Antibody Fv design against a halobacterial HTH domain-containing protein

The target was an HTH domain-containing protein from Halobacteria, or possibly one domain of it: MPRERNEESGKYTERYPPDTFVTALEELSGAATTQEVADEVGCAYRTAFAKLSELEDAGEITSRTVGNAYLWHPVSAE

The starting Fv, with residues numbered sequentially along each chain: VH: QVQLVQSGAEVAKPGTSVKLSCKASGYNFDHYSYQWVKQRPGQGLEWIGTIIIEDGKTGYAQKFQGKATLTADKSSKTVYMHLSSLASEDSAVYYCARQHSDVATGFSYWGQGTSVTVSS VL: DIVMTQSHLSMSTSLGDPVSITCKASQDIDDYLAWYQQKPGQSPRRLIYSASDRAIGVPDRFTGSGAGTDFTFTISSVQAEDLAVYYCQQVESLPYTFGGGTKLEIK

The structures and binding effects described here may be plausible, but all were computed and none was measured.

1. With light-chain D31W and Y49W, the predicted affinity for the target fell. In the starting design, our baseline, light-chain D31 in CDR-L1 formed a salt bridge with target R46. Light-chain Y49, a framework residue, lay against target A50, K51 and E54 and hydrogen-bonded to the latter two. The variant could not be placed reliably on the target. Lost charge pairing or the bulk of tryptophan may have been responsible, but we could not separate the substitutions.

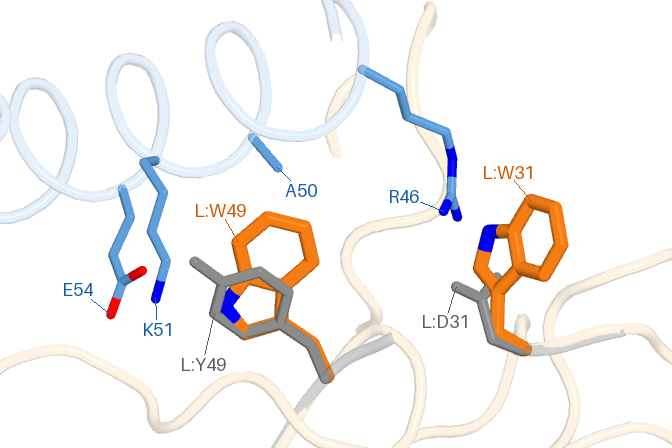
Light-chain D31W and Y49W laid onto the earlier design's pose near target R46, A50, K51 and E54, with old side chains gray, new ones orange and target residues blue. Dashes in these pictures mark polar contacts in a single prediction; the text counts only contacts that most of the models share.

2. Heavy-chain Y109D with light-chain Y49K came out as probably looser than the baseline. Heavy-chain Y109, in CDR-H3, had rested on target D57 and hydrogen-bonded to its backbone. An aspartate there would bring like charges together, as might a lysine at light-chain 49 beside target K51. Either could have hurt, but the variant yielded no trustworthy pose in which to check.

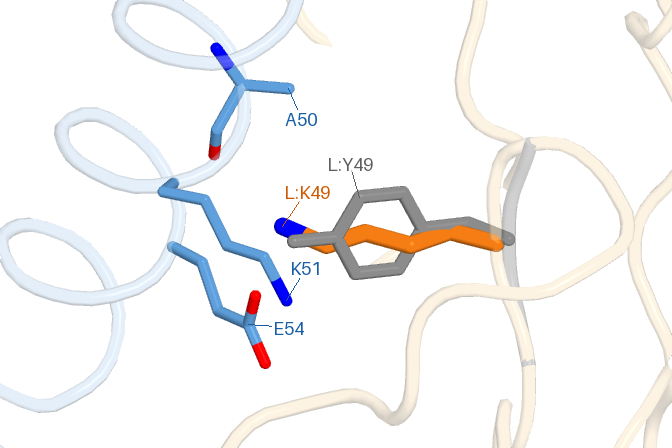
Light-chain Y49K laid onto the earlier design's pose, with target A50, K51 and E54.

3. The prediction for heavy-chain S108A with Y109D was reduced affinity. Both sat in CDR-H3 by target D57, which the serine had only grazed, and again no dependable pose emerged. Because this round shared Y109D with the previous one, I suspected the exchange of an aromatic ring for an acid beside another acid, although it was never tested alone.

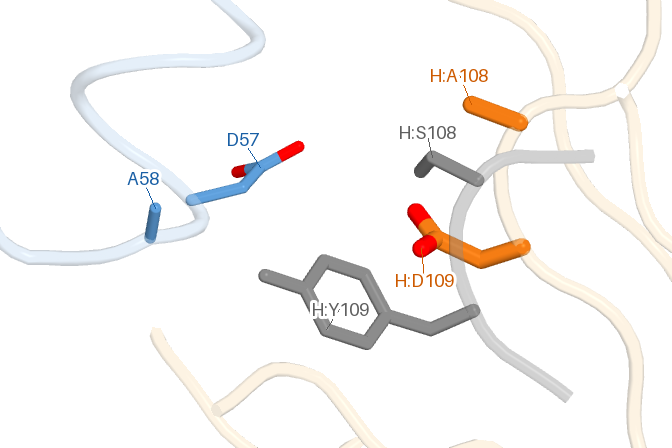
Heavy-chain S108A and Y109D, with target D57 and A58.

4. With heavy-chain S108R, the computed affinity stayed about where it was. The long, positive side chain reached target D57, forming a salt bridge, and hydrogen-bonded to the backbone of target E54. New polar contacts also appeared between the light chain and target R3 and Y12, while light-chain Y49 lost its hold on target K51. Gains and losses may have cancelled, so an attractive salt bridge was not enough to change the baseline.

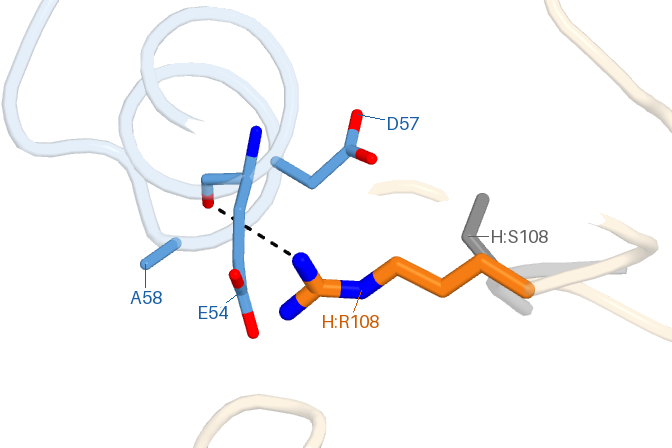
Heavy-chain S108R, with target E54, D57 and A58.

5. Light-chain S52W was probably indistinguishable from the baseline in predicted binding. This CDR-L2 serine had just brushed target R15, whereas the tryptophan lay against target R3 and Y12. But the pose shifted, and light-chain Y49 again let go of target K51. There seemed to be room for a large ring here, without any net benefit, and the serine stayed.

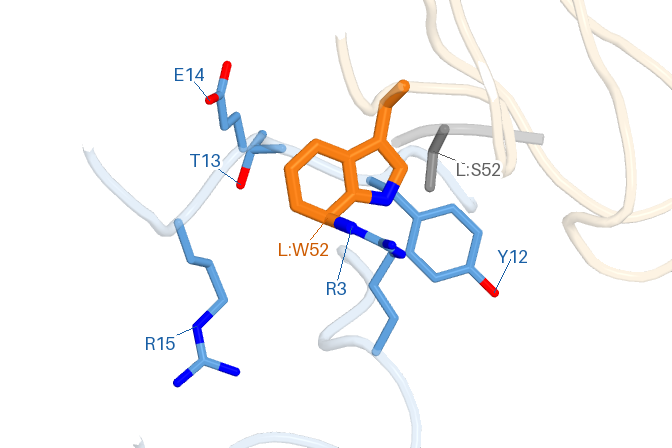
Light-chain S52W, with target R3, Y12, T13, E14 and R15.

6. Heavy-chain Y32W, in CDR-H1, was predicted to be neutral for affinity. The tyrosine had made only glancing contact with target D57, and the tryptophan found no consistent partner. As the pose moved, light-chain D31 gained a salt bridge with target R3, while light-chain Y49 lost its hydrogen bonds to target K51 and E54. The larger ring apparently offered nothing at this peripheral position, and it was not kept.

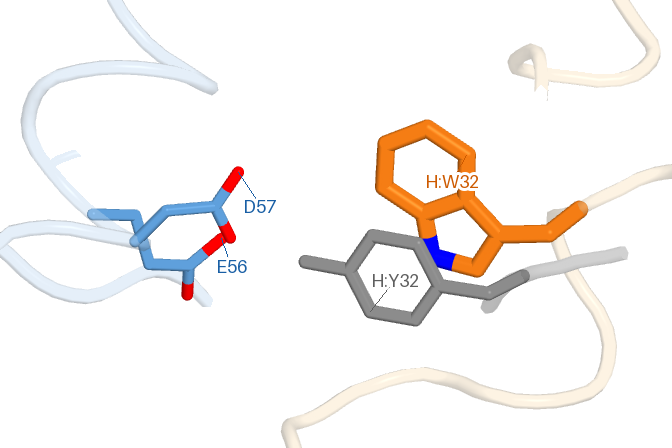
Heavy-chain Y32W, with target E56 and D57.

7. With light-chain Y32Q, in CDR-L1, the modelled affinity held about level. The tyrosine had leaned on target R46, and the glutamine scarcely reached it. Aromatic rings often sit well against arginine, but this one appeared dispensable, perhaps because light-chain D31 and CDR-H3 also engaged that residue. The baseline remained the starting design.

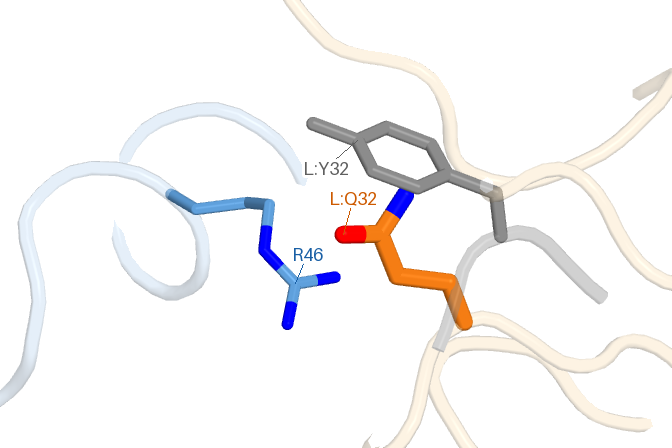
Light-chain Y32Q, with target R46.

8. Heavy-chain V103T probably bound more loosely than the baseline, according to the prediction. This CDR-H3 valine had nestled against target R46 and F49, and the variant had no reliable placement. Threonine has nearly the same shape, with a hydroxyl in place of one methyl group. Since this was the only substitution, the likeliest reading was that the spot beside the target's phenyl ring preferred a nonpolar side chain.

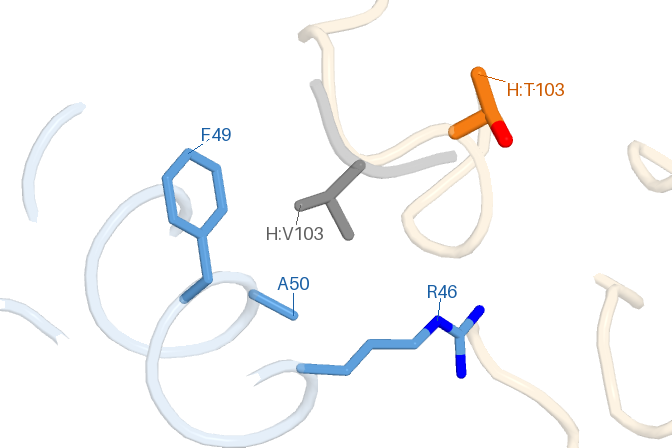
Heavy-chain V103T laid onto the earlier design's pose, with target R46, F49 and A50.

9. Heavy-chain D102R with light-chain A51V was computed to enhance affinity. In CDR-H3, the aspartate had hardly met target F49 and Y70. The arginine lay against both and hydrogen-bonded to the backbone of target N68, a role that suits its long aliphatic stem and flat, positive tip. In CDR-L2, the valine reached target Y12, where alanine had made no lasting contact. Light-chain D30 and D31 also engaged target Y12, and D31 paired with target R3, although light-chain Y49 lost its hydrogen bonds. Better coverage of the target's aromatic residues plausibly explained the gain, but neither substitution could claim it alone. Both entered the baseline.

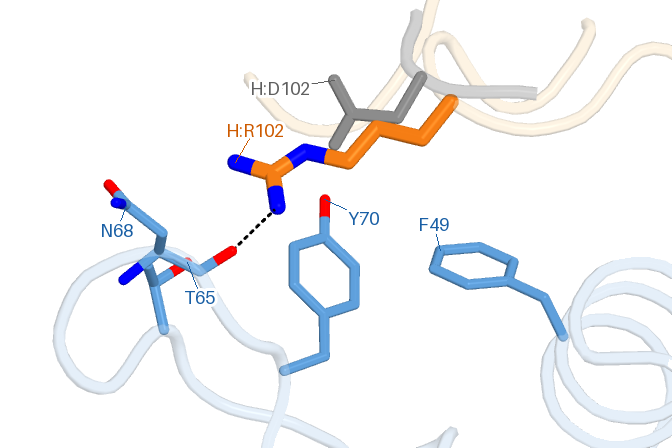
Heavy-chain D102R, with target F49, T65, N68 and Y70.

10. With heavy-chain N28K and H31I, both in CDR-H1, the predicted affinity was essentially unchanged. The lysine turned the asparagine's hydrogen bond with target E56 into a salt bridge and also bonded to target S63. The isoleucine kept the histidine's packing against target Y70 but could not supply its hydrogen bond. Elsewhere, CDR-L2 both gained and lost hydrogen bonds, and heavy-chain Y32 and Y109 lost theirs to target D57. It looked like an even trade, and neither substitution was kept.

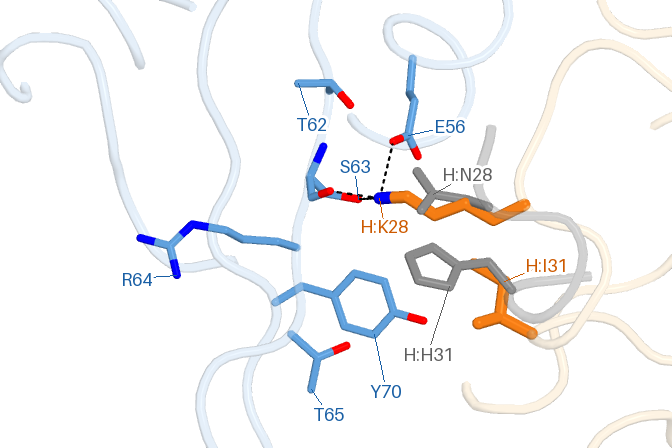
Heavy-chain N28K and H31I, with target E56, T62, S63, R64, T65 and Y70.

11. Heavy-chain H31R came out as probably tighter than the baseline. Like the histidine, the arginine both lay against target Y70 and hydrogen-bonded to it, but it also reached target S63 and formed a salt bridge with target E56. Light-chain Y49 recovered contacts with target K51 and E54, while heavy-chain N28, Y32 and Y109 gave up hydrogen bonds. The previous round had also reached target E56 and S63, so the advantage may have lain in doing so while keeping the hydrogen bond to target Y70. This became the baseline.

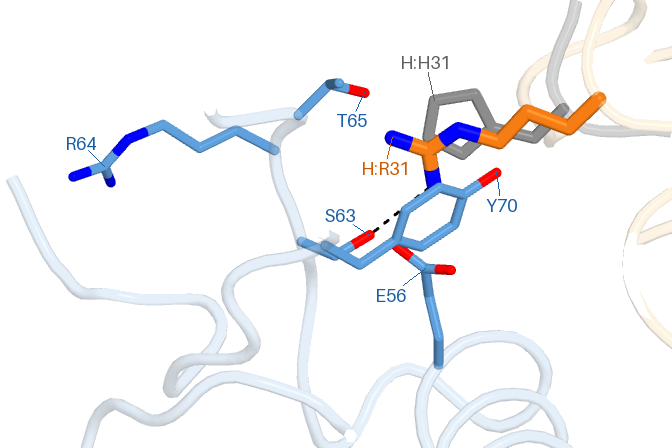
Heavy-chain H31R, with target E56, S63, R64, T65 and Y70.

12. Heavy-chain R102G with V103T was predicted to reduce affinity sharply. Glycine surrendered all of the arginine's contacts with target F49, Y70 and N68, and may also have made CDR-H3 floppier. The threonine still sat against target R46 and F49, while heavy-chain R31 picked up target F49 but lost its hydrogen bond to target Y70. Removing the arginine was a natural explanation, yet V103T had been unfavorable alone in round 8, so both may have contributed.

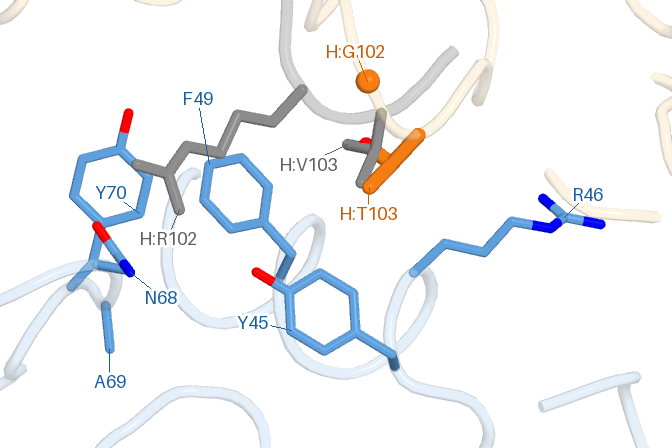
Heavy-chain R102G and V103T, with target Y45, R46, F49, N68, A69 and Y70.

13. With light-chain D53Q and R54V, the predicted affinity rose substantially. These CDR-L2 residues had been making salt bridges, the aspartate with target R3 and K51, and the arginine with target E14. In their place, the glutamine hydrogen-bonded to the backbone of target E14 and Y16 and fitted against target R15, T47 and K51. The valine met target R15, and its backbone bonded to target K51. Light-chain I56 also gained contact with target P18 and L55. Exposed salt bridges are often worth little in water, and I inferred that the neutral pair fitted more closely between the target's loop and helix. Their separate shares were unknown, and both joined the baseline.

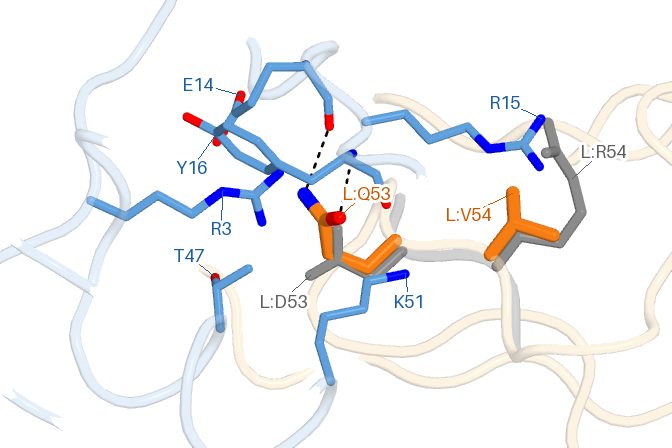
Light-chain D53Q and R54V, with target R3, E14, R15, Y16, T47 and K51.

14. Light-chain Y32V with S52N was modelled as probably looser than the baseline. The valine largely lost the tyrosine's contact with target R46. The serine had by now been touching target T13 and hydrogen-bonding to target R3 and the E14 backbone, whereas the asparagine bonded only to the backbone of target Y12. Light-chain D30 and G66 lost their own bonds to that tyrosine. Since losing the light-chain Y32 ring had been tolerated in round 7, I leaned toward disruption around position 52. That remained uncertain, because S52W had also been tolerated on the starting design.

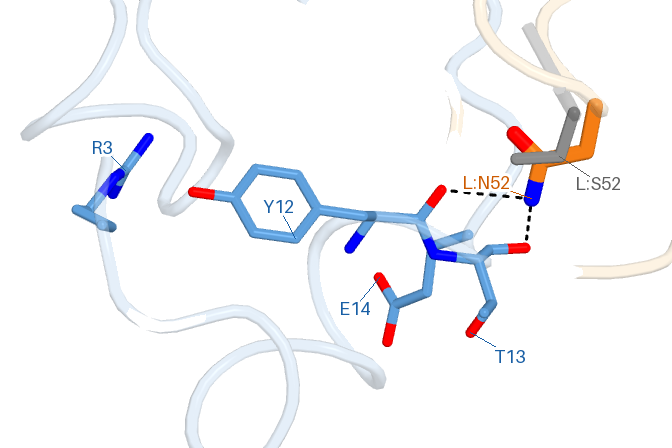
Light-chain S52N, with target R3, Y12, T13 and E14.

15. For light-chain D31E, the prediction was reduced affinity. The glutamate preserved the aspartate's salt bridges with target R3 and R46 and its contact with target Y12, and even added packing against target R46. The contacts therefore did not explain the loss, though a longer, more flexible side chain may have cost more to hold in place. The aspartate stayed.

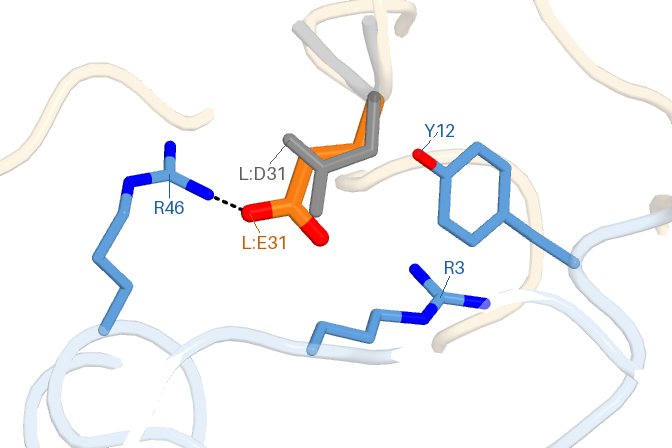
Light-chain D31E, with target R3, Y12 and R46.

The best design overall came from round 13, carrying heavy-chain H31R and D102R with light-chain A51V, D53Q and R54V. Its interface was modelled with confidence, and it was predicted to bind far more tightly than the starting design.

Its sequence was: VH: QVQLVQSGAEVAKPGTSVKLSCKASGYNFDRYSYQWVKQRPGQGLEWIGTIIIEDGKTGYAQKFQGKATLTADKSSKTVYMHLSSLASEDSAVYYCARQHSRVATGFSYWGQGTSVTVSS VL: DIVMTQSHLSMSTSLGDPVSITCKASQDIDDYLAWYQQKPGQSPRRLIYSVSQVAIGVPDRFTGSGAGTDFTFTISSVQAEDLAVYYCQQVESLPYTFGGGTKLEIK

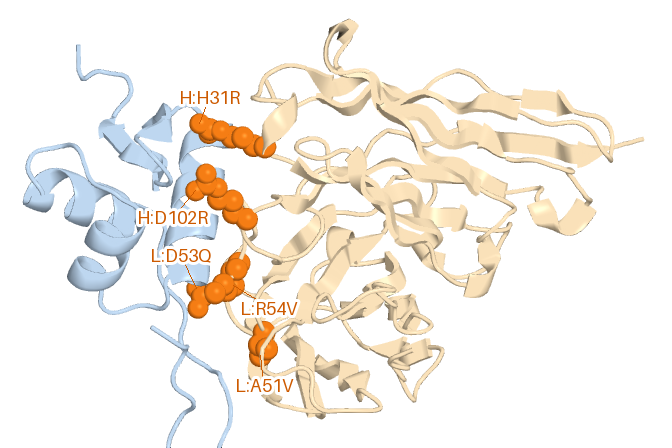
The whole final complex, with the target pale blue, the binder pale orange and side chains that differ from the start shown as orange spheres.

So what did this target want? Around target F49 and Y70, the predictions favored arginine at heavy-chain 31 and 102, combining contact with the rings and polar bonds to target E56, S63 and N68. They also favored nonpolar valine at heavy-chain 103. Heavy-chain R98 and Y109 attended target D57, and light-chain Y49 covered the helix at target A50, K51 and E54.

Toward the target's N-terminal loop, the predictions favored a short acid at light-chain 31, between target R3 and R46. The preferred CDR-L2 had valine at 51 against target Y12, a small hydrogen-bonding serine at 52, and neutral glutamine and valine at 53 and 54, although the evidence for these came from paired substitutions.

The predictions argued against threonine at heavy-chain 103 and glutamate at light-chain 31. Less directly, they discouraged glycine at heavy-chain 102, an acid at heavy-chain 109, and tryptophan or lysine at light-chain 49. Extra bulk or an extra salt bridge at the margins was not enough, and the favored designs combined close packing with well-placed hydrogen bonds.